Biochemist: A phenylalanine sits between a proline and a pair of acidic residues in a loop of our target, a bacterial DUF3768 domain-containing protein. The binder is a nanobody, numbered sequentially along its chain.

The target sequence is MHDENATQMAALNGQARRSFDGCRVVITQGIQALGEASISSVLSAVRQFDAFTCDNDPFGEQDFGQITHDGHSIFWKFDYYDLDFTMHSPDPSDPSVTARILTVMLAEEY

The starting nanobody is QVQLVETGGGLVQPGGSLRLSCTASGFTFSFYDMTWYRQAPGKQRELVAVIRSSGGRTNYTDSVRGRFTISRDNTKNMVYLQMNSLKPEDTAVYYCNVRYSDSWGQGTQVTVSS

In silico complex, binder last:
Amino acid sequence: MHDENATQMAALNGQARRSFDGCRVVITQGIQALGEASISSVLSAVRQFDAFTCDNDPFGEQDFGQITHDGHSIFWKFDYYDLDFTMHSPDPSDPSVTARILTVMLAEEY
Amino acid sequence: QVQLVETGGGLVQPGGSLRLSCTASGFTFSFYDMTWYRQAPGKQRELVAVIRSSGGRTNYTDSVRGRFTISRDNTKNMVYLQMNSLKPEDTAVYYCNVRYSDSWGQGTQVTVSS
């Protein structure tokens, strides 16, 4: 069972992932190389991702997922920085002190 | 090259305890969340426990919650799994891993049998 902080994190991450609002979306060189149509499809699949399990989301924060596109294994992942991007956020559950980064990458880039 | 070496397995009676250790090298250990998995014969590998890179937060699969404790020592690049109140269903090869990684060591066998 996940604690209240994990529930709040999952809500913030889920809203940001589905809307791309409240985060900065970064795509890696490997994703860019797939081409514009594939990039669009990958980002749509990330926004629609809902296949969380206890195994793949063990903290219940919904901060990572894997999708497959045209035979490529693709990860998406949240990271949390302070607003100046100098260190980890002092409180990732507080958007007022957190820069939330959603990175989409090939699994081999991880 | 990521290297993971699991030790501490053995044969133990139900209700007994074991402490598993994992020595990690080939990467900056303190940057990564670490996991313990187990795999019983004929079954898929399953997550047992996970610990954040800082060591401050942990979680467990329901079947081991309250019986197993994951911990880490970032100065020694070690991850531990304290297993108490062991049951026959805990019998498996146990693996540590970097969270989200597919690099695996040889594992360590835990057998719980009367």

How do they meet?

Structural biologist: The structures and binding outcomes here are all computed, not measured. That phenylalanine, target Phe59, touches the binder's Val50, Arg52 and Asn59 in CDR2, while Arg52 and Arg57 pair with acidic target residues. In CDR3, Arg99 reaches the same loop and Tyr100 meets target Phe64. Each trial is compared with the parent, the best design so far.

Biochemist: What does Arg57→Lys/Thr58→Ser in CDR2 do to predicted binding?

Structural biologist: It increases, and this becomes the parent. Lys57 keeps the arginine's salt bridges to target Asp3 and Glu61 and also lies against target Phe59. Position 58 only grazes that ring either way. The added packing may help, but the substitutions aren't separated.

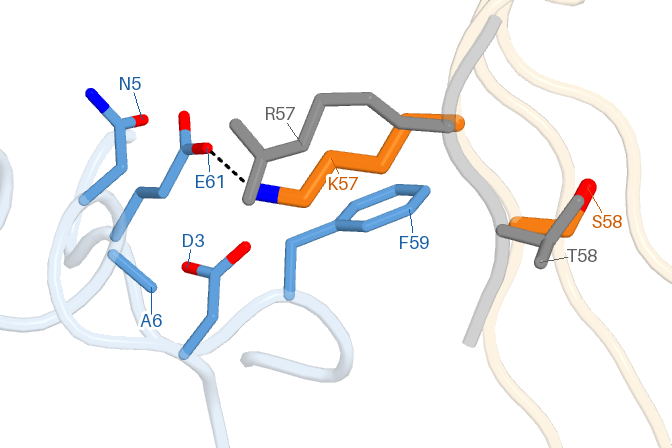
Arg57→Lys/Thr58→Ser near target Asp3, Phe59 and Glu61, with old side chains gray, new ones orange and target residues blue. Each close-up shows one of several predicted models, with close polar atoms joined by dashes; some don't hold up in repeat predictions, and the text doesn't count them.

Biochemist: Does Asn59→Gln/Arg99→Phe hold the target more firmly in the model?

Structural biologist: Much more firmly, so both carry forward. Gln59 gives up a hydrogen bond to the backbone of target Pro58 and rests against Pro58 and Phe59. Arg99 touches only Pro58 in the parent, whereas Phe99 also reaches target Asn56 and Phe64 and makes a backbone hydrogen bond to target Tyr110. The binder's Tyr100 gains target Phe75. A ring plausibly suits this largely nonpolar patch, though the credit belongs to the pair.

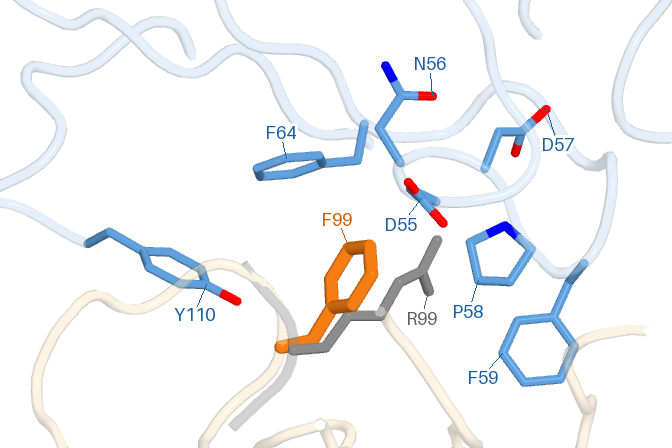
Arg99→Phe among target Asn56, Pro58, Phe64 and Tyr110.

Biochemist: Is predicted binding preserved, improved or reduced by Ile51→Phe?

Structural biologist: Sharply reduced, with no reliable docking. Ile51 hardly meets target Phe59, so contacts don't explain it. Perhaps the larger ring disturbs the support beneath CDR2.

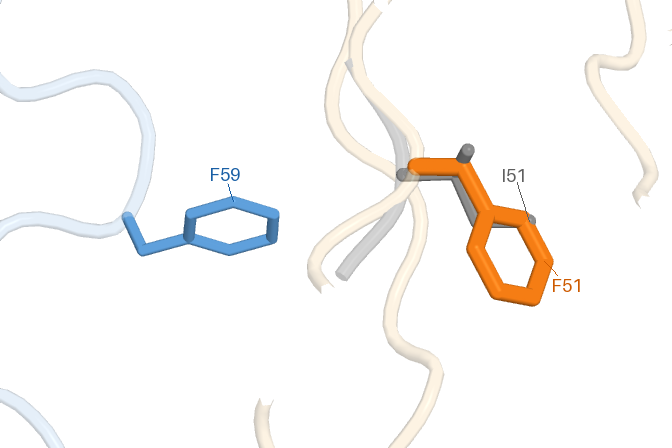
Ile51→Phe laid onto the parent's pose, near target Phe59.

Biochemist: Is Arg52→Tyr/Phe99→Leu good or bad news?

Structural biologist: Very bad news for predicted binding, and the complex has no convincing arrangement. Tyrosine cannot replace the salt bridges from Arg52 to target Glu61 and Asp63, and leucine removes the ring lying against target Pro58 and Phe64. Either could matter.

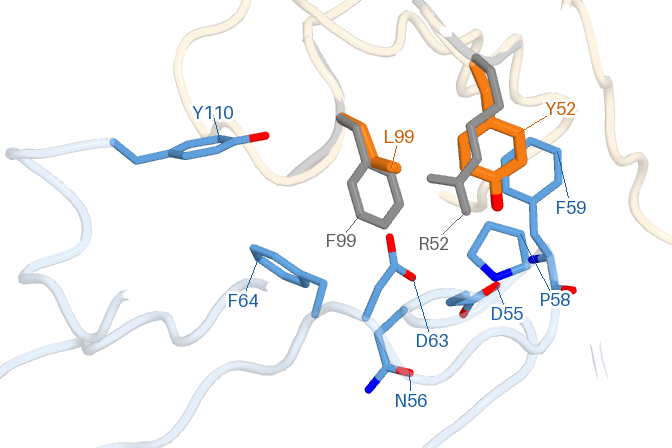
Arg52→Tyr/Phe99→Leu laid onto the parent's pose, near target Pro58, Phe59, Asp63 and Phe64.

Biochemist: I only have budget for improvements. Does Arg52→Lys/Phe99→Ser qualify?

Structural biologist: It doesn't; predicted binding falls steeply, and the placement is uncertain. Lysine keeps the charge facing target Glu61 and Asp63, but serine strips away the ring at binder position 99, so we can't tell whether lysine alone would serve.

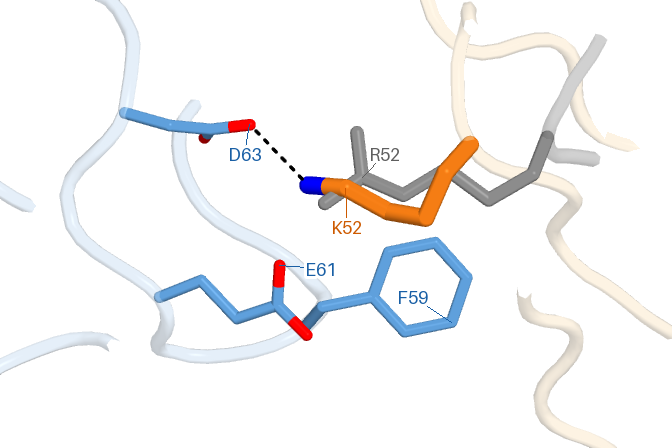
Arg52→Lys beside target Phe59, Glu61 and Asp63.

Biochemist: What is the effect of Ser101→Lys in CDR3?

Structural biologist: Predicted binding increases, giving a new parent. Both side chains only brush target Tyr110, so the contacts offer no clear reason. A positive charge may suit this acidic target, particularly near Tyr110, where the chain as shown ends.

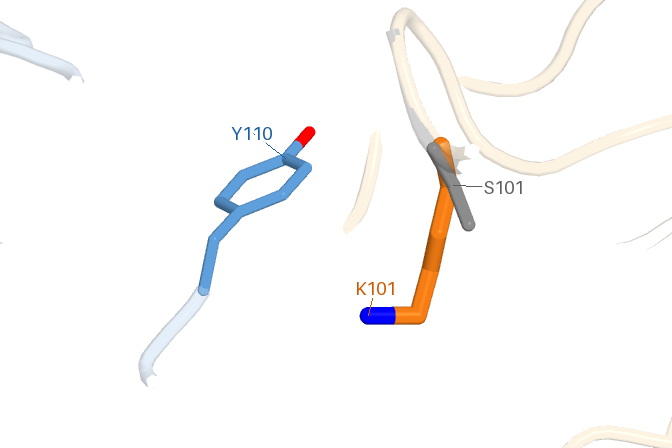
Ser101→Lys beside target Tyr110.

Biochemist: Is the target bound more firmly with Tyr32→Val/Lys57→Arg?

Structural biologist: No, far less firmly in the prediction. Tyr32 in CDR1 leans on target Tyr110, and the shorter valine loses that contact. Arg57 keeps the salt bridge to target Glu61 but lacks the lysine's packing with Phe59 and the hydrogen bond it makes to target Asn5 in this parent. Both losses may contribute.

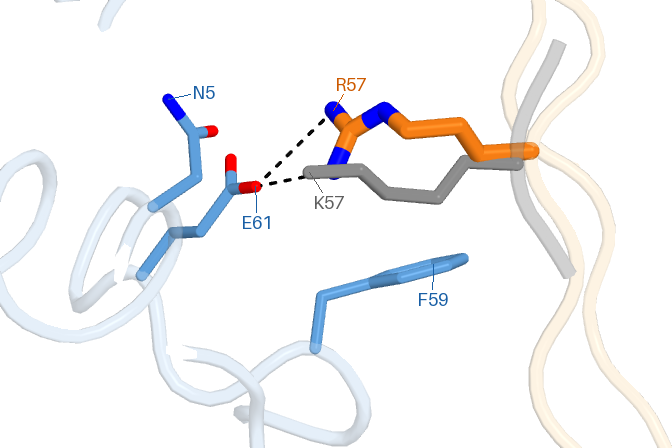
Lys57→Arg near target Asn5, Phe59 and Glu61.

Biochemist: Does Arg52→Tyr alone preserve, improve or reduce binding?

Structural biologist: It greatly reduces predicted binding, leaving no dependable pose even with Phe99 present. Arginine can lie along target Phe59 while its charged tip pairs with Glu61 and Asp63. Tyrosine offers packing without charge, which suggests those salt bridges help anchor CDR2.

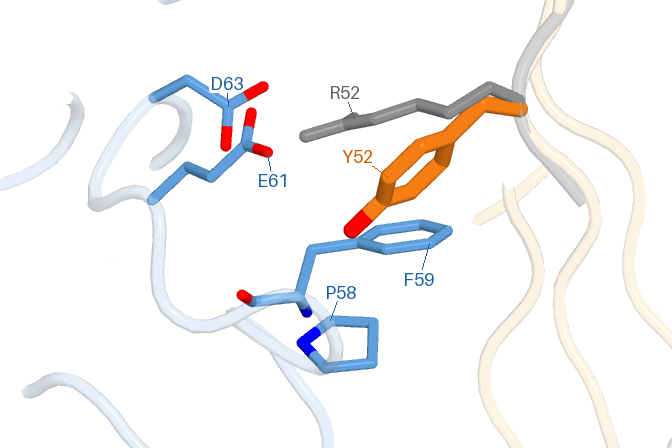
Arg52→Tyr laid onto the parent's pose, near target Phe59, Glu61 and Asp63.

Biochemist: What kind of news is Tyr100→Thr?

Structural biologist: Very bad, by the prediction. Tyr100 spans target Asn56, Phe64, Gln66 and Phe75, while threonine reaches only Phe64. The backbone hydrogen bond from the binder's Phe99 to target Tyr110 also disappears. A large ring apparently covers this surface and steadies its neighbor.

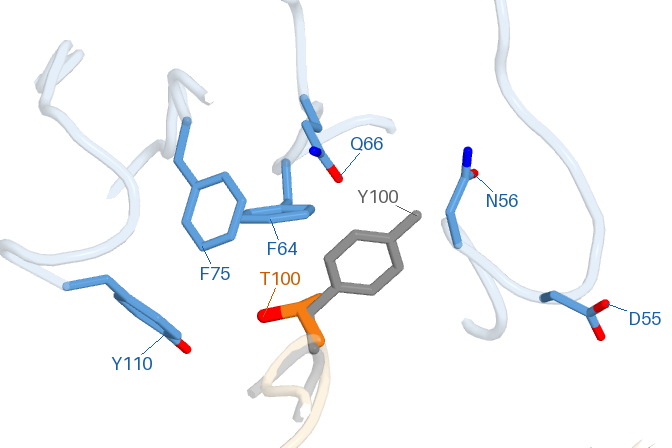
Tyr100→Thr facing target Asn56, Phe64, Gln66 and Phe75.

Biochemist: Would Tyr32→His/Phe99→Trp earn a place in my budget?

Structural biologist: No, expected binding drops a long way. His32 still meets target Tyr110. Trp99 retains target Asn56, Pro58 and the backbone bond to Tyr110, but loses Phe64. The bigger ring may fit poorly, although the histidine could also be costly.

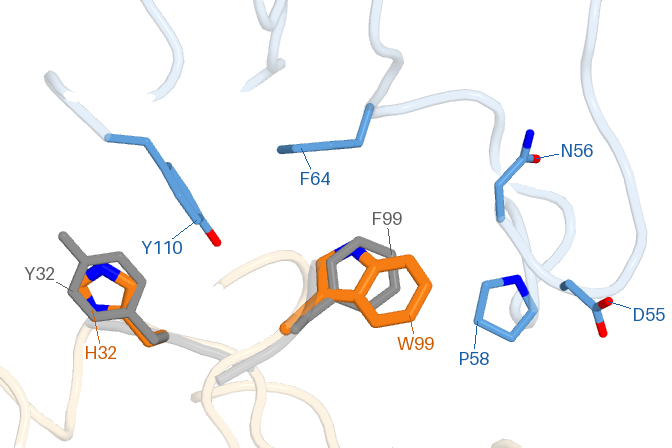
Tyr32→His/Phe99→Trp near target Asn56, Pro58, Phe64 and Tyr110.

Biochemist: How does Ile51→Thr affect binding strength?

Structural biologist: Predicted strength decreases greatly, and the nanobody finds no clear position. The isoleucine's faint contact with target Phe59 can't account for that. Since both a smaller polar residue and a larger aromatic one fare badly, I infer that Ile51 helps shape CDR2.

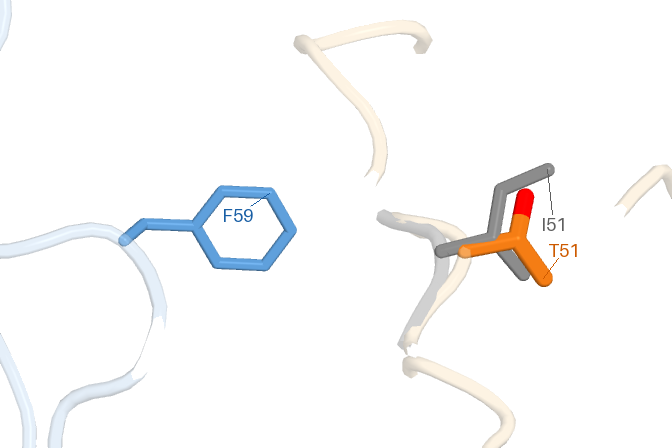
Ile51→Thr laid onto the parent's pose, near target Phe59.

Biochemist: Does Phe99→Ile/Tyr100→Leu give a firmer hold than the parent?

Structural biologist: No, the modelled hold is much weaker. Ile99 keeps target Pro58 and Phe64 but loses Asn56 and the backbone bond to Tyr110. Leu100 keeps target Phe64 and Phe75 but loses Asn56 and Gln66. Hydrophobicity alone seems insufficient, as these side chains miss the polar rim that the rings reach.

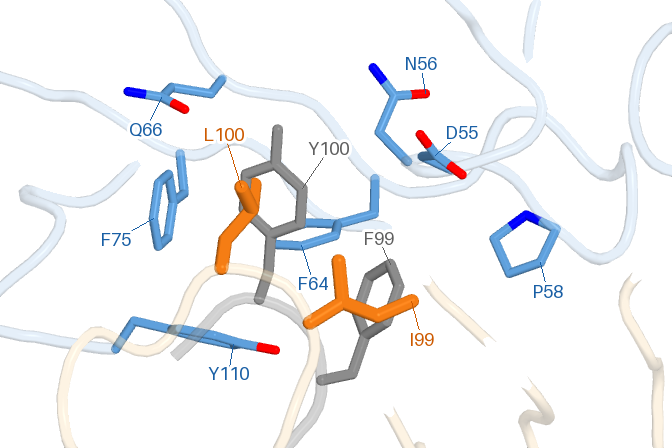
Phe99→Ile/Tyr100→Leu near target Asn56, Pro58, Phe64 and Phe75.

Biochemist: And with Tyr32→Pro/Phe99→Ala, is binding preserved, improved or reduced?

Structural biologist: Heavily reduced in the prediction. Both replacements merely skim target Tyr110, the packing from binder position 99 against target Asn56, Pro58 and Phe64 is gone, and the nanobody shifts. Removing both rings probably leaves too little to hold it in place.

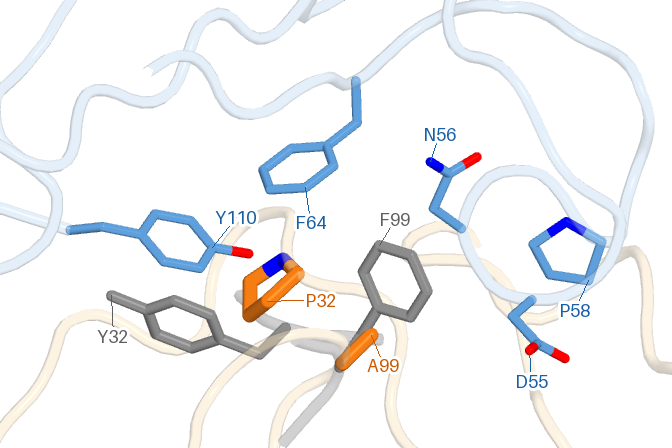
Tyr32→Pro/Phe99→Ala near target Pro58, Phe64 and Tyr110.

Biochemist: Is Tyr100→Pro/Lys101→Tyr bad news for the binder?

Structural biologist: Yes, predicted binding declines, though less drastically. Pro100 touches target Phe64, Phe75 and Tyr110 but gives up Asn56 and Gln66, and Tyr101 meets Phe75. The binder's Tyr37 and Asp62 gain hydrogen bonds to target Asp55 and the Met1 backbone, respectively, while Phe99 loses its bond to Tyr110. The new contacts may partly compensate.

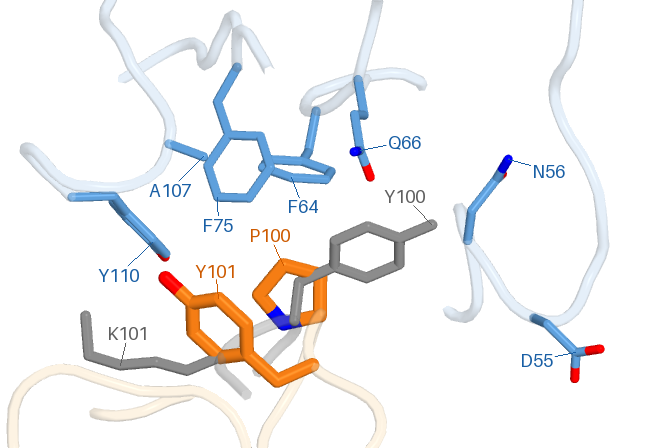
Tyr100→Pro/Lys101→Tyr near target Phe64, Phe75 and Tyr110.

Biochemist: Does Phe99→Tyr/Tyr100→Leu qualify as an improvement?

Structural biologist: It doesn't; computed binding goes far down. Tyr99 hydrogen-bonds to the backbone of target Asn56 and keeps Pro58, but loses Phe64 and the bond to Tyr110. Leu100 again covers only target Phe64 and Phe75. Framework Leu47 picks up target Asp55, evidently too little to offset the losses.

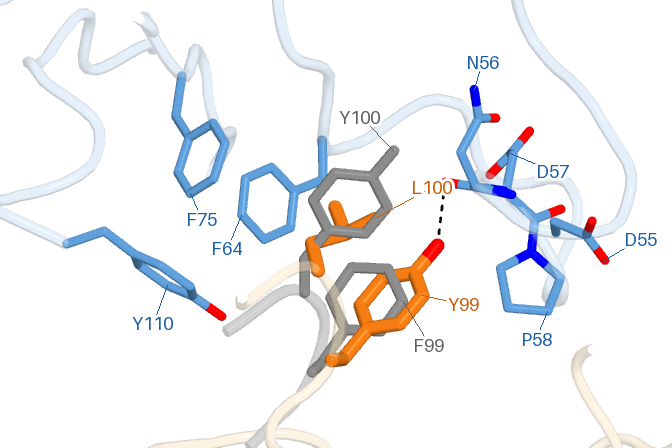
Phe99→Tyr/Tyr100→Leu near target Asn56, Pro58, Phe64 and Phe75.

Biochemist: What is the impact of Ser54→Asp/Tyr100→Trp?

Structural biologist: Predicted binding increases, and both enter the parent. Trp100 keeps target Asn56, Phe64 and Phe75 and trades Gln66 for Asp55. Binder position 54 has no lasting target contact before or after. The broad indole is a plausible explanation, but an indirect effect of the aspartate can't be excluded.

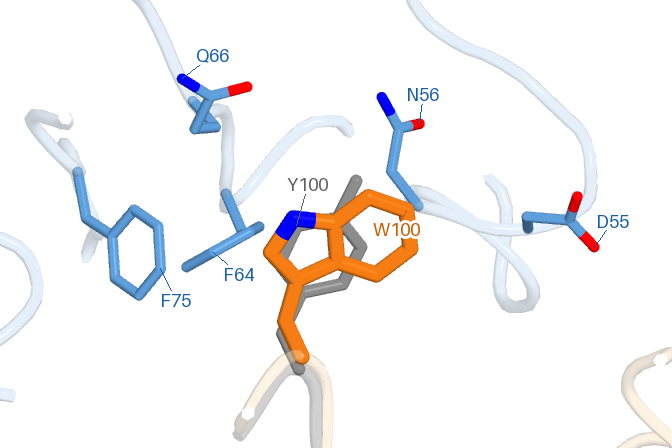
Tyr100→Trp among target Asp55, Asn56, Phe64, Gln66 and Phe75.

Biochemist: Does Tyr32→Val/Lys57→His leave the target more firmly bound?

Structural biologist: No, much less firmly in the model. Val32 again falls short of target Tyr110. His57 stays against target Phe59 but, being shorter and mostly neutral, loses the salt bridge to Glu61 and the hydrogen bond to Asn5. Their separate costs are unknown.

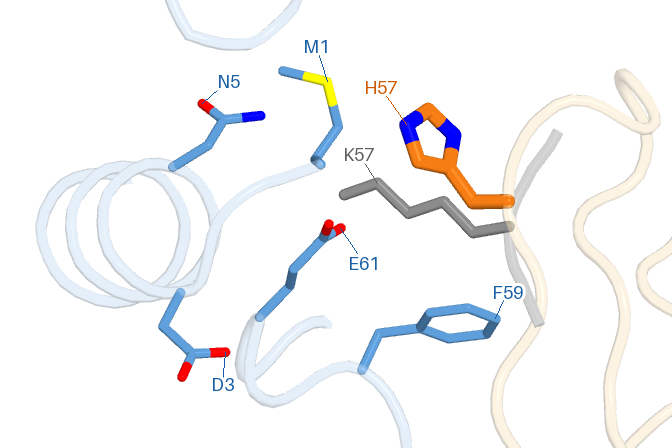
Lys57→His near target Asn5, Phe59 and Glu61.

Biochemist: Is binding preserved, improved or reduced after Arg52→His/Trp100→Gln?

Structural biologist: Predicted binding is severely reduced, and no trustworthy complex emerges. Histidine is a poor partner for target Glu61 and Asp63, and glutamine lacks the broad face that covers target Phe64 and Phe75. Both loops probably lose their grip.

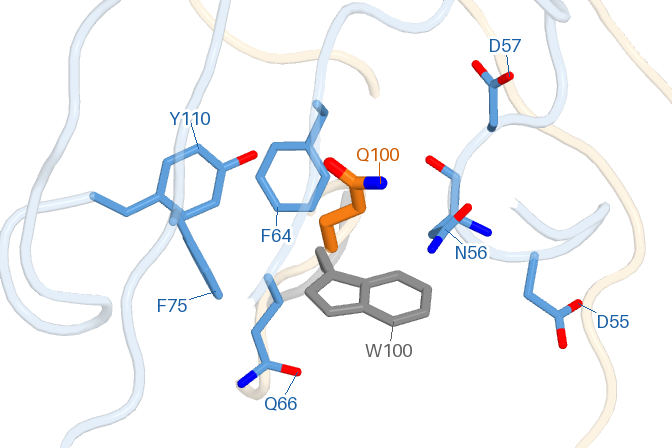
Trp100→Gln laid onto the parent's pose, near target Asp55, Asn56, Phe64 and Phe75.

Biochemist: Is Arg52→Val/Ser58→Thr good news or bad?

Structural biologist: Very bad for expected binding, with the docking unresolved. Valine has neither the reach nor the charge to pair with target Glu61 and Asp63. Ser58 only grazes target Phe59, and the starting nanobody docks with threonine there, so I suspect the lost arginine, though this trial doesn't isolate it.

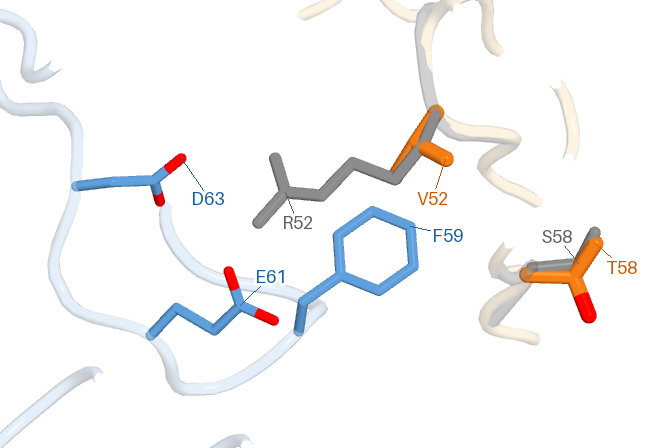
Arg52→Val/Ser58→Thr laid onto the parent's pose, near target Phe59, Glu61 and Asp63.

Biochemist: Which design comes out best overall?

Structural biologist: The one carrying Ser54→Asp/Arg57→Lys/Thr58→Ser/Asn59→Gln/Arg99→Phe/Tyr100→Trp/Ser101→Lys. It is predicted to bind far better than the start, with a confidently modelled interface in which Lys101 now rests against target Tyr110 and hydrogen-bonds to its backbone.

Its sequence is QVQLVETGGGLVQPGGSLRLSCTASGFTFSFYDMTWYRQAPGKQRELVAVIRSDGGKSQYTDSVRGRFTISRDNTKNMVYLQMNSLKPEDTAVYYCNVFWKDSWGQGTQVTVSS

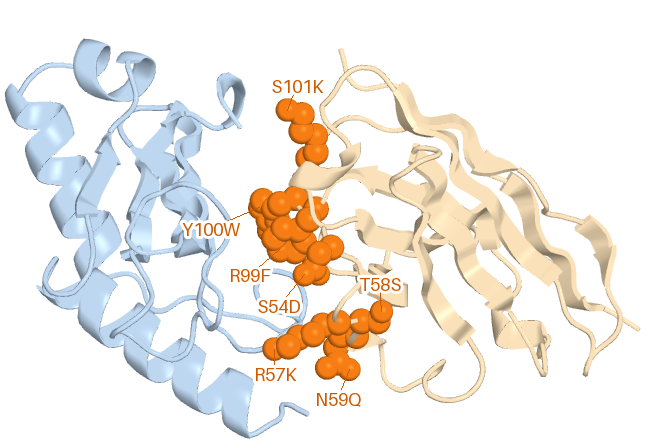
The final complex, with the target pale blue, the binder pale orange and side chains that differ from the start as orange spheres.

Biochemist: So what does this target want from a binder?

Structural biologist: The predictions favor long, positive side chains facing its acidic loop: Arg52 for target Glu61 and Asp63, and Lys57 for Glu61 and Asn5. Both also flank target Phe59, while the binder's Val50 and Gln59 cover Pro58 and Phe59. In CDR3 they favor aromatic rings, with Phe99 against target Pro58 and Phe64, and Trp100, or tyrosine, across Asn56, Phe64 and Phe75. The binder's Tyr32 and Lys101 engage target Tyr110.

They argue against removing the charge at binder position 52, shrinking the ring at 100, or replacing Ile51 despite its scant contact. Every variant that replaces Tyr32 or Phe99 also fares much worse, although each carries another substitution, so that advice is less certain.